The binder covered a mostly helical surface of CzrA, an HTH-type transcriptional repressor from Limosilactobacillus. Nonpolar side chains ran through the middle of this patch, with polar and charged ones around it.

Target sequence: MLSNEKRIRILYLLENHSFNVSELSEQLELPQPSVSHQLALLRQYQLVQAHRDGKQIFYTLDDPHIIEVLNDMLAHVQHTMNHRDHWNHQI

Starting binder: SEEERLRKFYKRAIKIIERTIEKYAGENKEKRKRILRSLAFLVLIVIDYLLDKAKEEGDEKAIKFLKSIKKSFKKYVDKFEKKIEEQ

Structure prediction before any mutation:
């Protein structure tokens, strides 16, 4: 069971980068099977895309405006003044 | 108040779904379905994140209100899907 905070972090990490499962697992400090499962769900709902590059599969956001939508929604709950900094840790 | 903020969040989420579908799908039935499913799942992730936080804080009023919002949102999405199918 992956926390919903970690699901949101996946989306923010993918804002400006493509990552494979191993890289996301390192960033999130989560086991690869857990991250892989979440990416499959996010892909099923067309929030992320999978791209084959040789033997590696990399993930990006399905649509670049997803982050704008997230920021808009989260701004109205007032517990994060800097959503992007909170969710988008140093890469 | 927390309740007012959550109500604004819900109204904003509904507005974003409708504007995004209108802007990017127009009257294309399949695009409307895809965008609705995608954004609905995103909204549910955010609602469930807010529920997690309310539970961690033991804020029973927020928990009840968020559960009610989640139920209302699912009904809204179901009605929207039915309207698209009837096009």
């Amino acid at each position: 069971m992956l926390s919903n905070e970690k699901r949101i972090r996946i989306l923010y990490l993918l804002e400006n980068h493509s990552f494979n499962v191993s890289e996301l697992s390192e960033q999130l400090e989560l086991p690869q099977p857990s991250v892989s499962h979440q990416l499959a769900l996010l892909r099923q709902y067309q929030l992320v895309q999978a791209h084959r590059d040789g033997k590696q599969i990399f993930y990006t956001l399905d649509d670049p405006h997803i982050i704008e939508v997230l920021n808009d929604m989260l701004a109205h709950v007032q517990h994060t003044m800097n959503h992007r900094d909170h969710w988008n840790h140093q890469i | 108040s927390e309740e007012e903020r959550l109500r604004k969040f819900y109204k904003r989420a509904i507005k974003i779904i409708e504007r995004t579908i209108e802007k990017y799908a127009g009257e294309n039935k399949e695009k409307r379905k895809r965008i609705l499913r995608s954004l609905a799942f995103l909204v549910l992730i955010v609602i469930d994140y807010l529920l997690d936080k309310a539970k961690e804080e033991g804020d029973e009023k927020a928990i009840k209100f968020l559960k009610s919002i989640k139920k209302s949102f699912k009904k809204y999405v179901d009605k929207f899907e039915k309207k698209i199918e009837e096009q």

The binder's second helix lay against target N4, E5, I8, Y45 and L47, and both of its helices met the stretch from target H65 to V77. All structures and binding effects here were computed, not measured. Each design was a set of replacements in the best binder so far, called the reference.

## Design 1

Benchmarked against the starting reference, R5Q+Y49I+D52M ranked lower for predicted binding. Binder Y49 had rested against target N4, E5, I8 and W87, and the shorter isoleucine no longer reached W87. Methionine gave up binder D52's hydrogen bond to target N4, while position 5 still just grazed the target. The lost reach and hydrogen bond were both plausible costs.

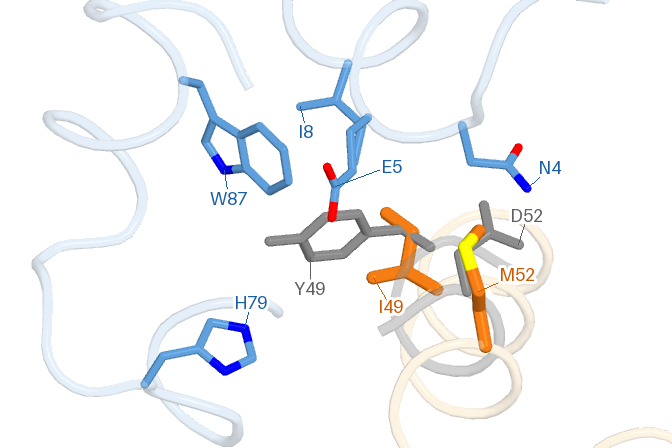
Y49I and D52M near target N4, E5, I8 and W87, with old side chains gray, new ones orange and target residues blue. The close-ups each come from a single predicted structure, whose polar contacts are dashed; a bond that most other predictions lack is treated as absent in the text.

## Design 2

L6Y+T20H+D48N was predicted to be favorable for binding CzrA. The larger tyrosine turned a glancing contact with target V77 into a real one, and neutral N48 settled against target N4. Binder Y49 also gained a hydrogen bond to target Q78. These gains may have outweighed looser contact with target H65, which binder H20 only brushed and Y24 left. All three replacements were carried into the new reference.

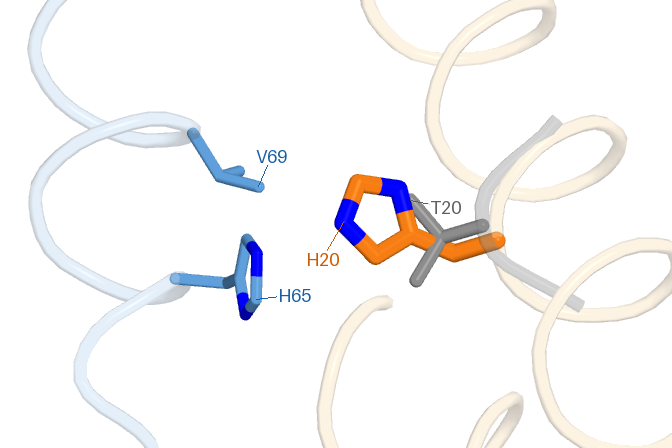
T20H beside target H65 and V69.

## Design 3

R12F+R34F+R37W+D52F was expected to bind far more weakly than the reference. Phenylalanine at 12 touched target D72, M73 and H76 but could not keep arginine's salt bridge to D72. Binder F34 stayed on target Q46, W37 lost target Y45, and F52 traded the hydrogen bond to target N4 for contact with L2. Aromatic bulk was apparently a poor exchange for those polar interactions.

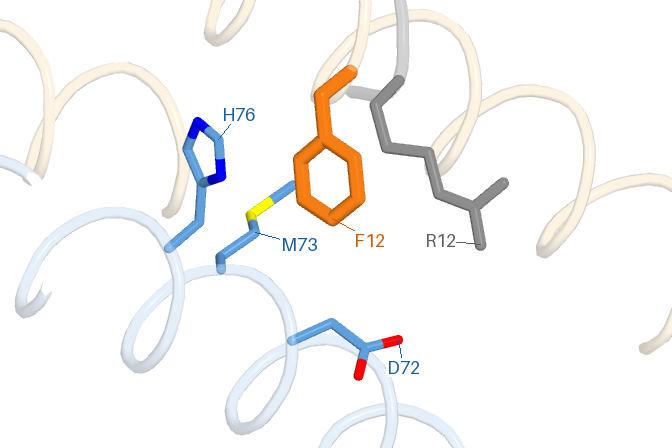
R12F with target D72, M73 and H76.

## Design 4

Y6W+F41W+L42R+D52P showed much poorer predicted binding, with no reliable placement on the target. Binder L42 had sat among target L47, V69, L70 and M73, an oily site where arginine's charge would be costly. Proline could also have disturbed the second helix, and the tryptophans added bulk beside target V77 and Y45, so the cause stayed uncertain.

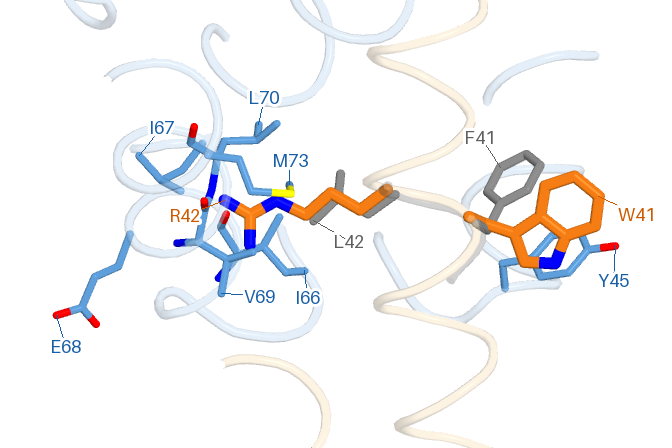
L42R and F41W laid onto the reference pose, near target Y45, V69, L70 and M73.

## Design 5

Against the reference, S38D+I45L+Y49Q ranked far lower for predicted binding. Aspartate stayed beside target Y45 but lost serine's hydrogen bond to its backbone, perhaps because a carboxylate cannot donate one. Binder L45 kept target R7 and I8 and added N4. Binder Q49 hydrogen-bonded to the backbone of target E5 but gave up W87 and Q78. The new contacts evidently did not compensate.

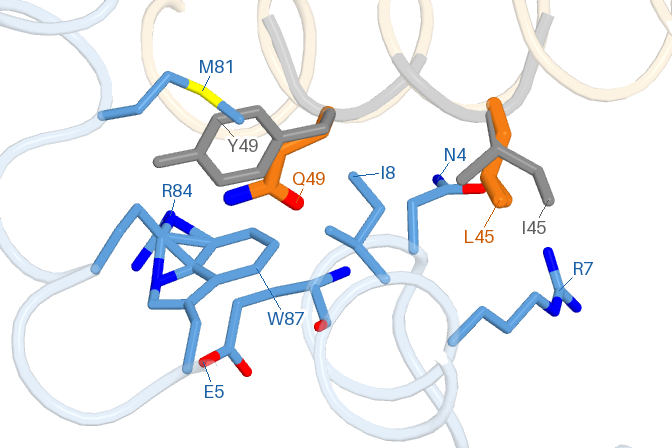
Y49Q and I45L among target N4, E5, R7, I8, M81 and W87.

## Design 6

F9M+I16Y+I45Y+D52H came out strongly unfavorable in the binding prediction. Binder Y45 reached target L11 and L42 and hydrogen-bonded to the backbone of R7, but the whole pose shifted, possibly to make room for the ring. Binder M9 lost target V77, Y16 lost target D72, and H52 lost the bond to target N4. One side chain's extra contacts came with losses across the interface.

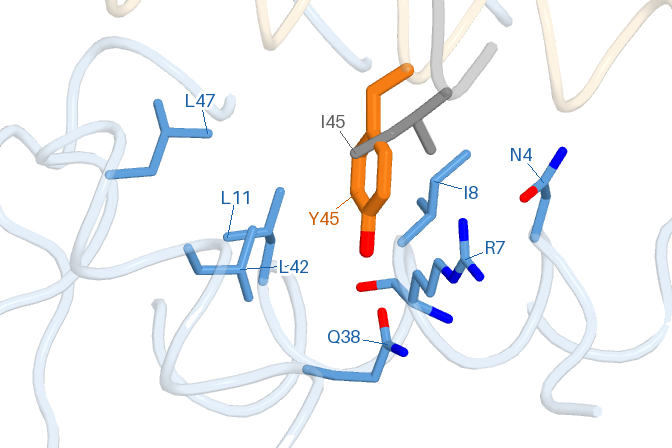
I45Y with target R7, I8, L11 and L42.

## Design 7

F9N+S38M+F41V+V46K was predicted to bind far more weakly, and no dependable complex emerged. The replacements removed the binder's aromatic rings from target M73 and V77 on one side and Y45 and L47 on the other, along with the serine that bonded to the target backbone. They also put a charge near target L70, M73 and L74. Any of these could have mattered.

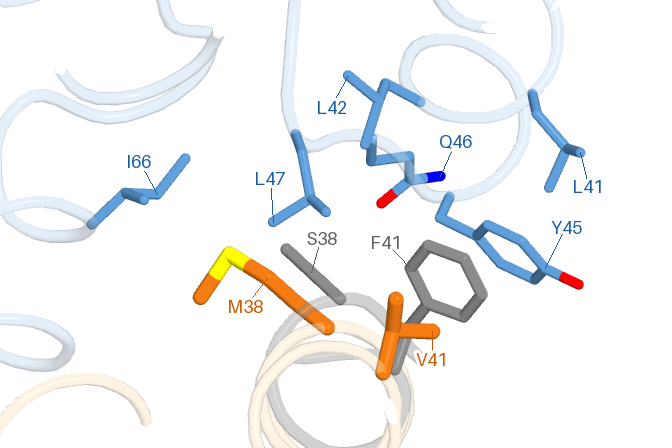
S38M and F41V near target L41, Y45, Q46 and L47.

## Design 8

R12L+L42F+Y49F showed much poorer modelled binding. Leucine at 12 lost steady contact with the target, including the D72 salt bridge. Binder F42 reached target L11 but left V69. Without a hydroxyl, binder F49 could not bond to target Q78, and it also left W87 while picking up N4 and V77. The missing polar interactions were a likely part of the cost.

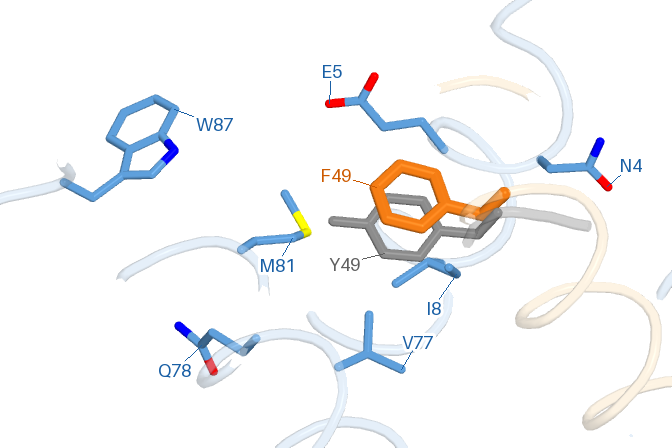
Y49F with target N4, E5, I8, V77, Q78 and W87.

## Design 9

Compared with the reference, R5S+K8A+L50K+E56M ranked higher for predicted binding. Binder K50 kept leucine's contact with target V77, as lysine's long hydrocarbon stem allows. S5 and A8 only skimmed target H76, with arginine's hydrogen bond to H79 gone, and M56 brushed target L2.

Elsewhere, binder L42 gained target I66, V46 gained M73 and D52 gained L2, although binder Y6 left target V77 and Y49 lost its bond to Q78. A snugger nonpolar center may have helped, but no single replacement could be credited. All four entered the new reference.

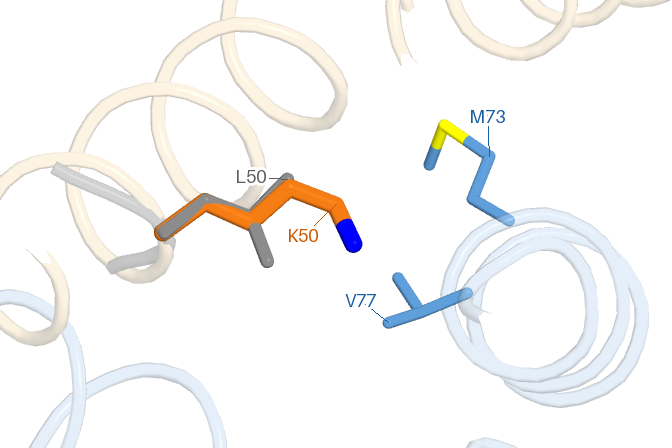
L50K beside target M73 and V77.

## Design 10

R12K+F41Y+L42Y+D52F was computed to be very unfavorable, leaving the binder without a trustworthy pose. Tyrosine at 42 brought a ring and a hydroxyl to the nonpolar site around target L70 and M73, and F52 could not reproduce aspartate's hydrogen bond to target N4. R12K and F41Y were chemically milder, but their effects could not be separated out.

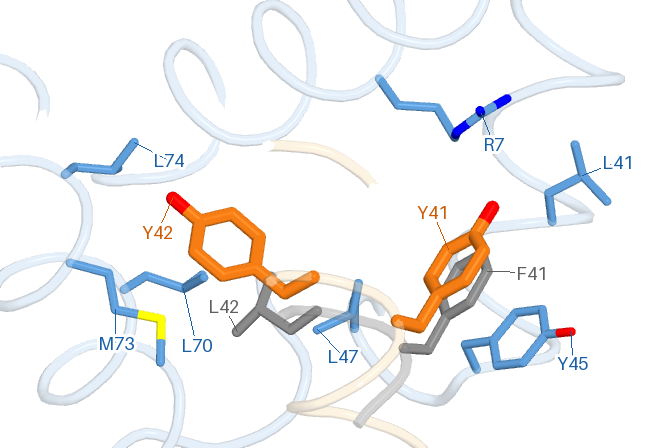
L42Y and F41Y near target Y45, L47, L70 and M73.

## Design 11

F9I+L42F+M56V was expected to bind more weakly than the reference. The smaller I9 lost target M73, and V56 lost its faint contact with target L2. Binder F42 reached target L11 and L74 but left I66 and V69. As in design 8, the ring sat differently from leucine, suggesting that shape mattered as well as hydrophobicity.

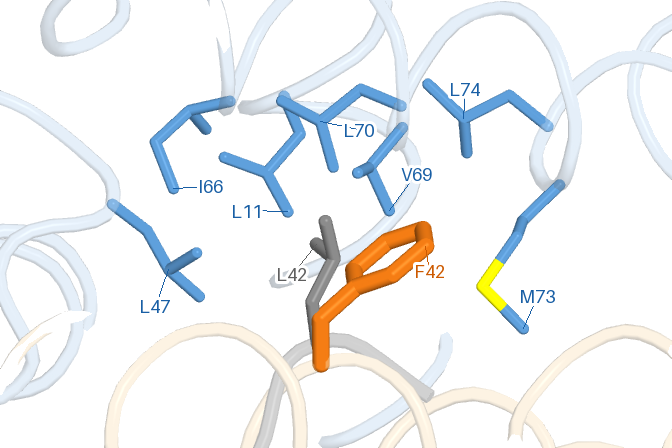
L42F among target L11, L47, I66, V69, L70, M73 and L74.

## Design 12

R12Q+R37Q+L42M showed poorer predicted binding. Neutral Q12 hardly reached target D72 and lost H76, whereas Q37 still lay against target Y45. Methionine at 42 retained most of leucine's neighbors but missed target I66, and binder V46 slipped off target M73. The lost salt bridge and a looser center were both reasonable suspects.

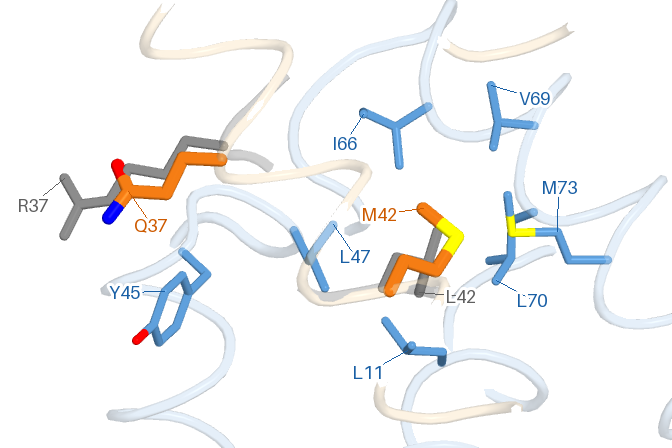
L42M and R37Q with target Y45, L47, I66, V69, L70 and M73.

## Design 13

Set against the reference, R12I+H20F+I45L+Y49W ranked lower for predicted binding. Binder F20 made fuller contact with target H65 and V69, L45 added target N4, and W49 kept all of tyrosine's partners. However, I12 held only target H76, and binder L42 lost target L47 and I66. The added nonpolar contact seemingly could not offset these losses, which included the D72 salt bridge.

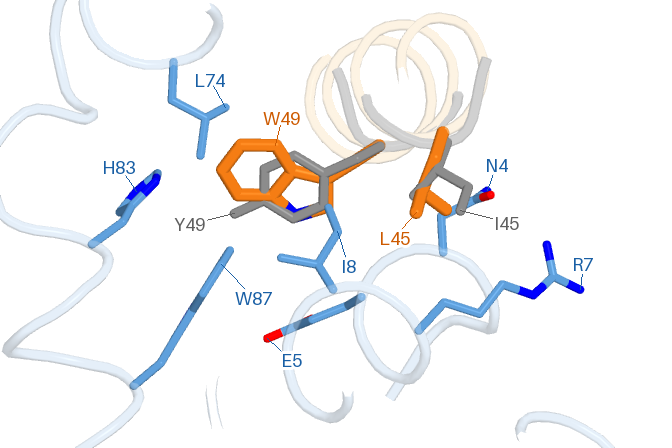
Y49W and I45L with target N4, E5, R7, I8, L74 and W87.

## Design 14

F41L+L42E+I45V was predicted to be highly unfavorable, and the binder could not be placed with confidence. Glutamate put a negative charge where leucine had met target L47, I66, V69, L70 and M73. With the arginine of design 4, this suggested that neither charge suited the site, although the smaller L41 and V45 also took bulk from the binder's contact face.

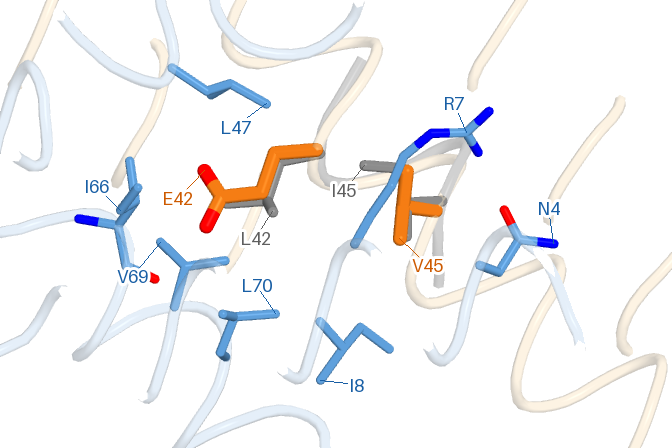
L42E and I45V near target R7, I8, L47, I66, V69 and L70.

## Design 15

Y10G+K15E+R37K was expected to bind about on par with the reference. Binder positions 10 and 15 had no steady target contact before or after. Lysine at 37 lay against target Y45 as arginine had, consistent with one long, basic side chain standing in for another. The reference was kept.

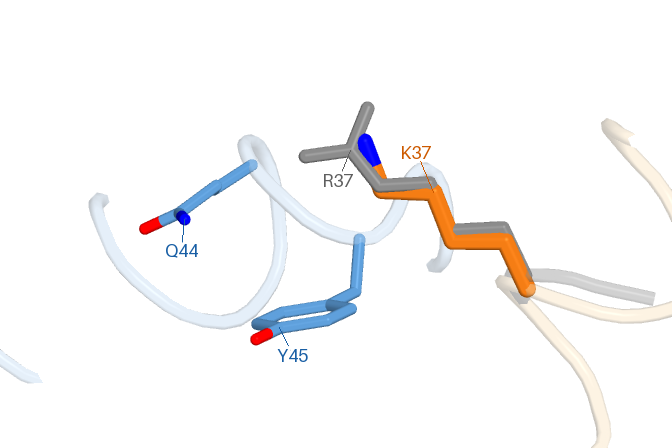
R37K beside target Q44 and Y45.

## Design 16

R12H+R34H+Y49N showed poorer computed binding. Binder H12 replaced the salt bridge to target D72 with a hydrogen bond, and H34 added one to target Q46. The small N49 kept only target I8, losing E5, L74 and W87, and binder S38 lost its bond to the backbone of target Y45. The new hydrogen bonds apparently did not repay those losses.

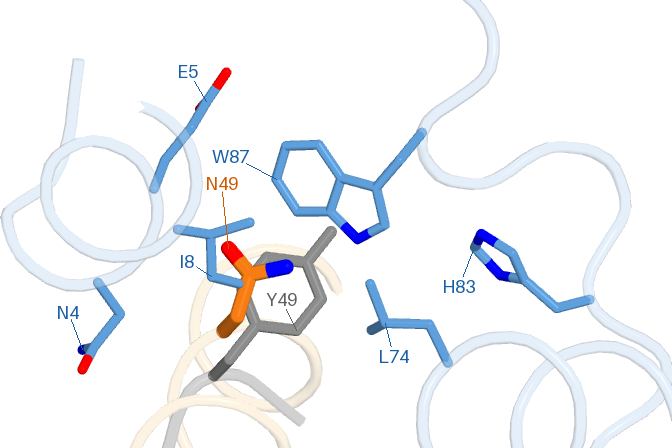
Y49N with target E5, I8, L74 and W87.

## Design 17

Benchmarked against the reference, S5A+R34Q+K50I+D52P ranked lower for predicted binding. Binder A5 gained target T80, Q34 hydrogen-bonded to target Q46, and I50 added target M81. Proline, however, lost both of aspartate's partners, target L2 and N4, and binder L42 left target I66. Proline also lacks the backbone NH a helix uses, making it a plausible source of the drop.

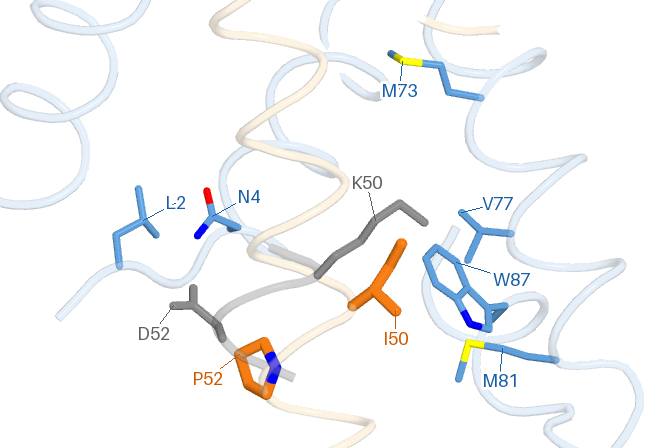
K50I and D52P near target L2, N4, V77 and M81.

## Design 18

R12T+L42W+K50I was unfavorable in the binding prediction. Binder T12 kept target H76 but lost D72, and I50 left target V77, only grazing T80. Tryptophan at 42 spread to target I8, L11 and L74 while giving up I66 and V69. A large ring could thus be accommodated, but neither that nor a new salt bridge from binder K53 to target E5 rescued the combination.

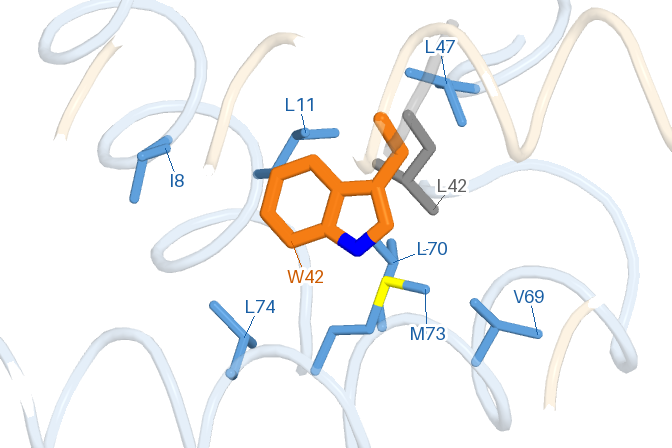
L42W among target I8, L11, L47, V69, L70, M73 and L74.

## The resulting binder

Design 9 was the best overall and was predicted to bind better than the start, with a confidently modelled interface. It carried L6Y+T20H+D48N together with R5S+K8A+L50K+E56M.

Final binder: SEEESYRAFYKRAIKIIERHIEKYAGENKEKRKRILRSLAFLVLIVINYKLDKAKMEGDEKAIKFLKSIKKSFKKYVDKFEKKIEEQ

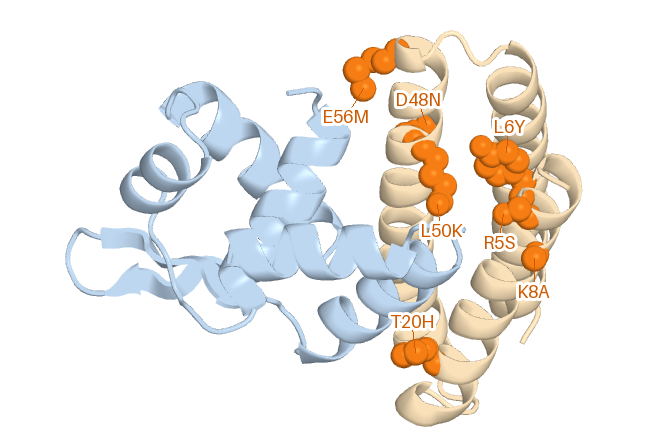
The final complex, with the target pale blue, the binder pale orange and side chains that differ from the start as orange spheres.

## What the target wanted

Replacements always came in groups, so preferences at single positions remained inferences. At the center, the predictions favored leucine at binder position 42, against target L47, I66, V69, L70 and M73. Around it they favored nonpolar side chains: binder F9, V43 and V46 on target M73, I16 on target V69, F41 on target Y45 and L47, and I45 on target R7 and I8. Binder Y49 supplied a large ring reaching from target E5 and I8 to L74 and W87.

At the edges, the predictions favored specific polar partners: binder R12 for the salt bridge to target D72, S38 for the backbone of target Y45, and D52 for the hydrogen bond to target N4. Lysine was tolerated at binder positions 37 and 50, and the noncontacting positions 10 and 15 accepted very different residues.

The changes to avoid, by these predictions, were a charge or a ring at binder position 42, a smaller side chain at 9, 41 or 49, proline at 52, and giving up the polar partners for extra nonpolar contact. Both improving designs left the central and polar anchors in place and changed residues around them.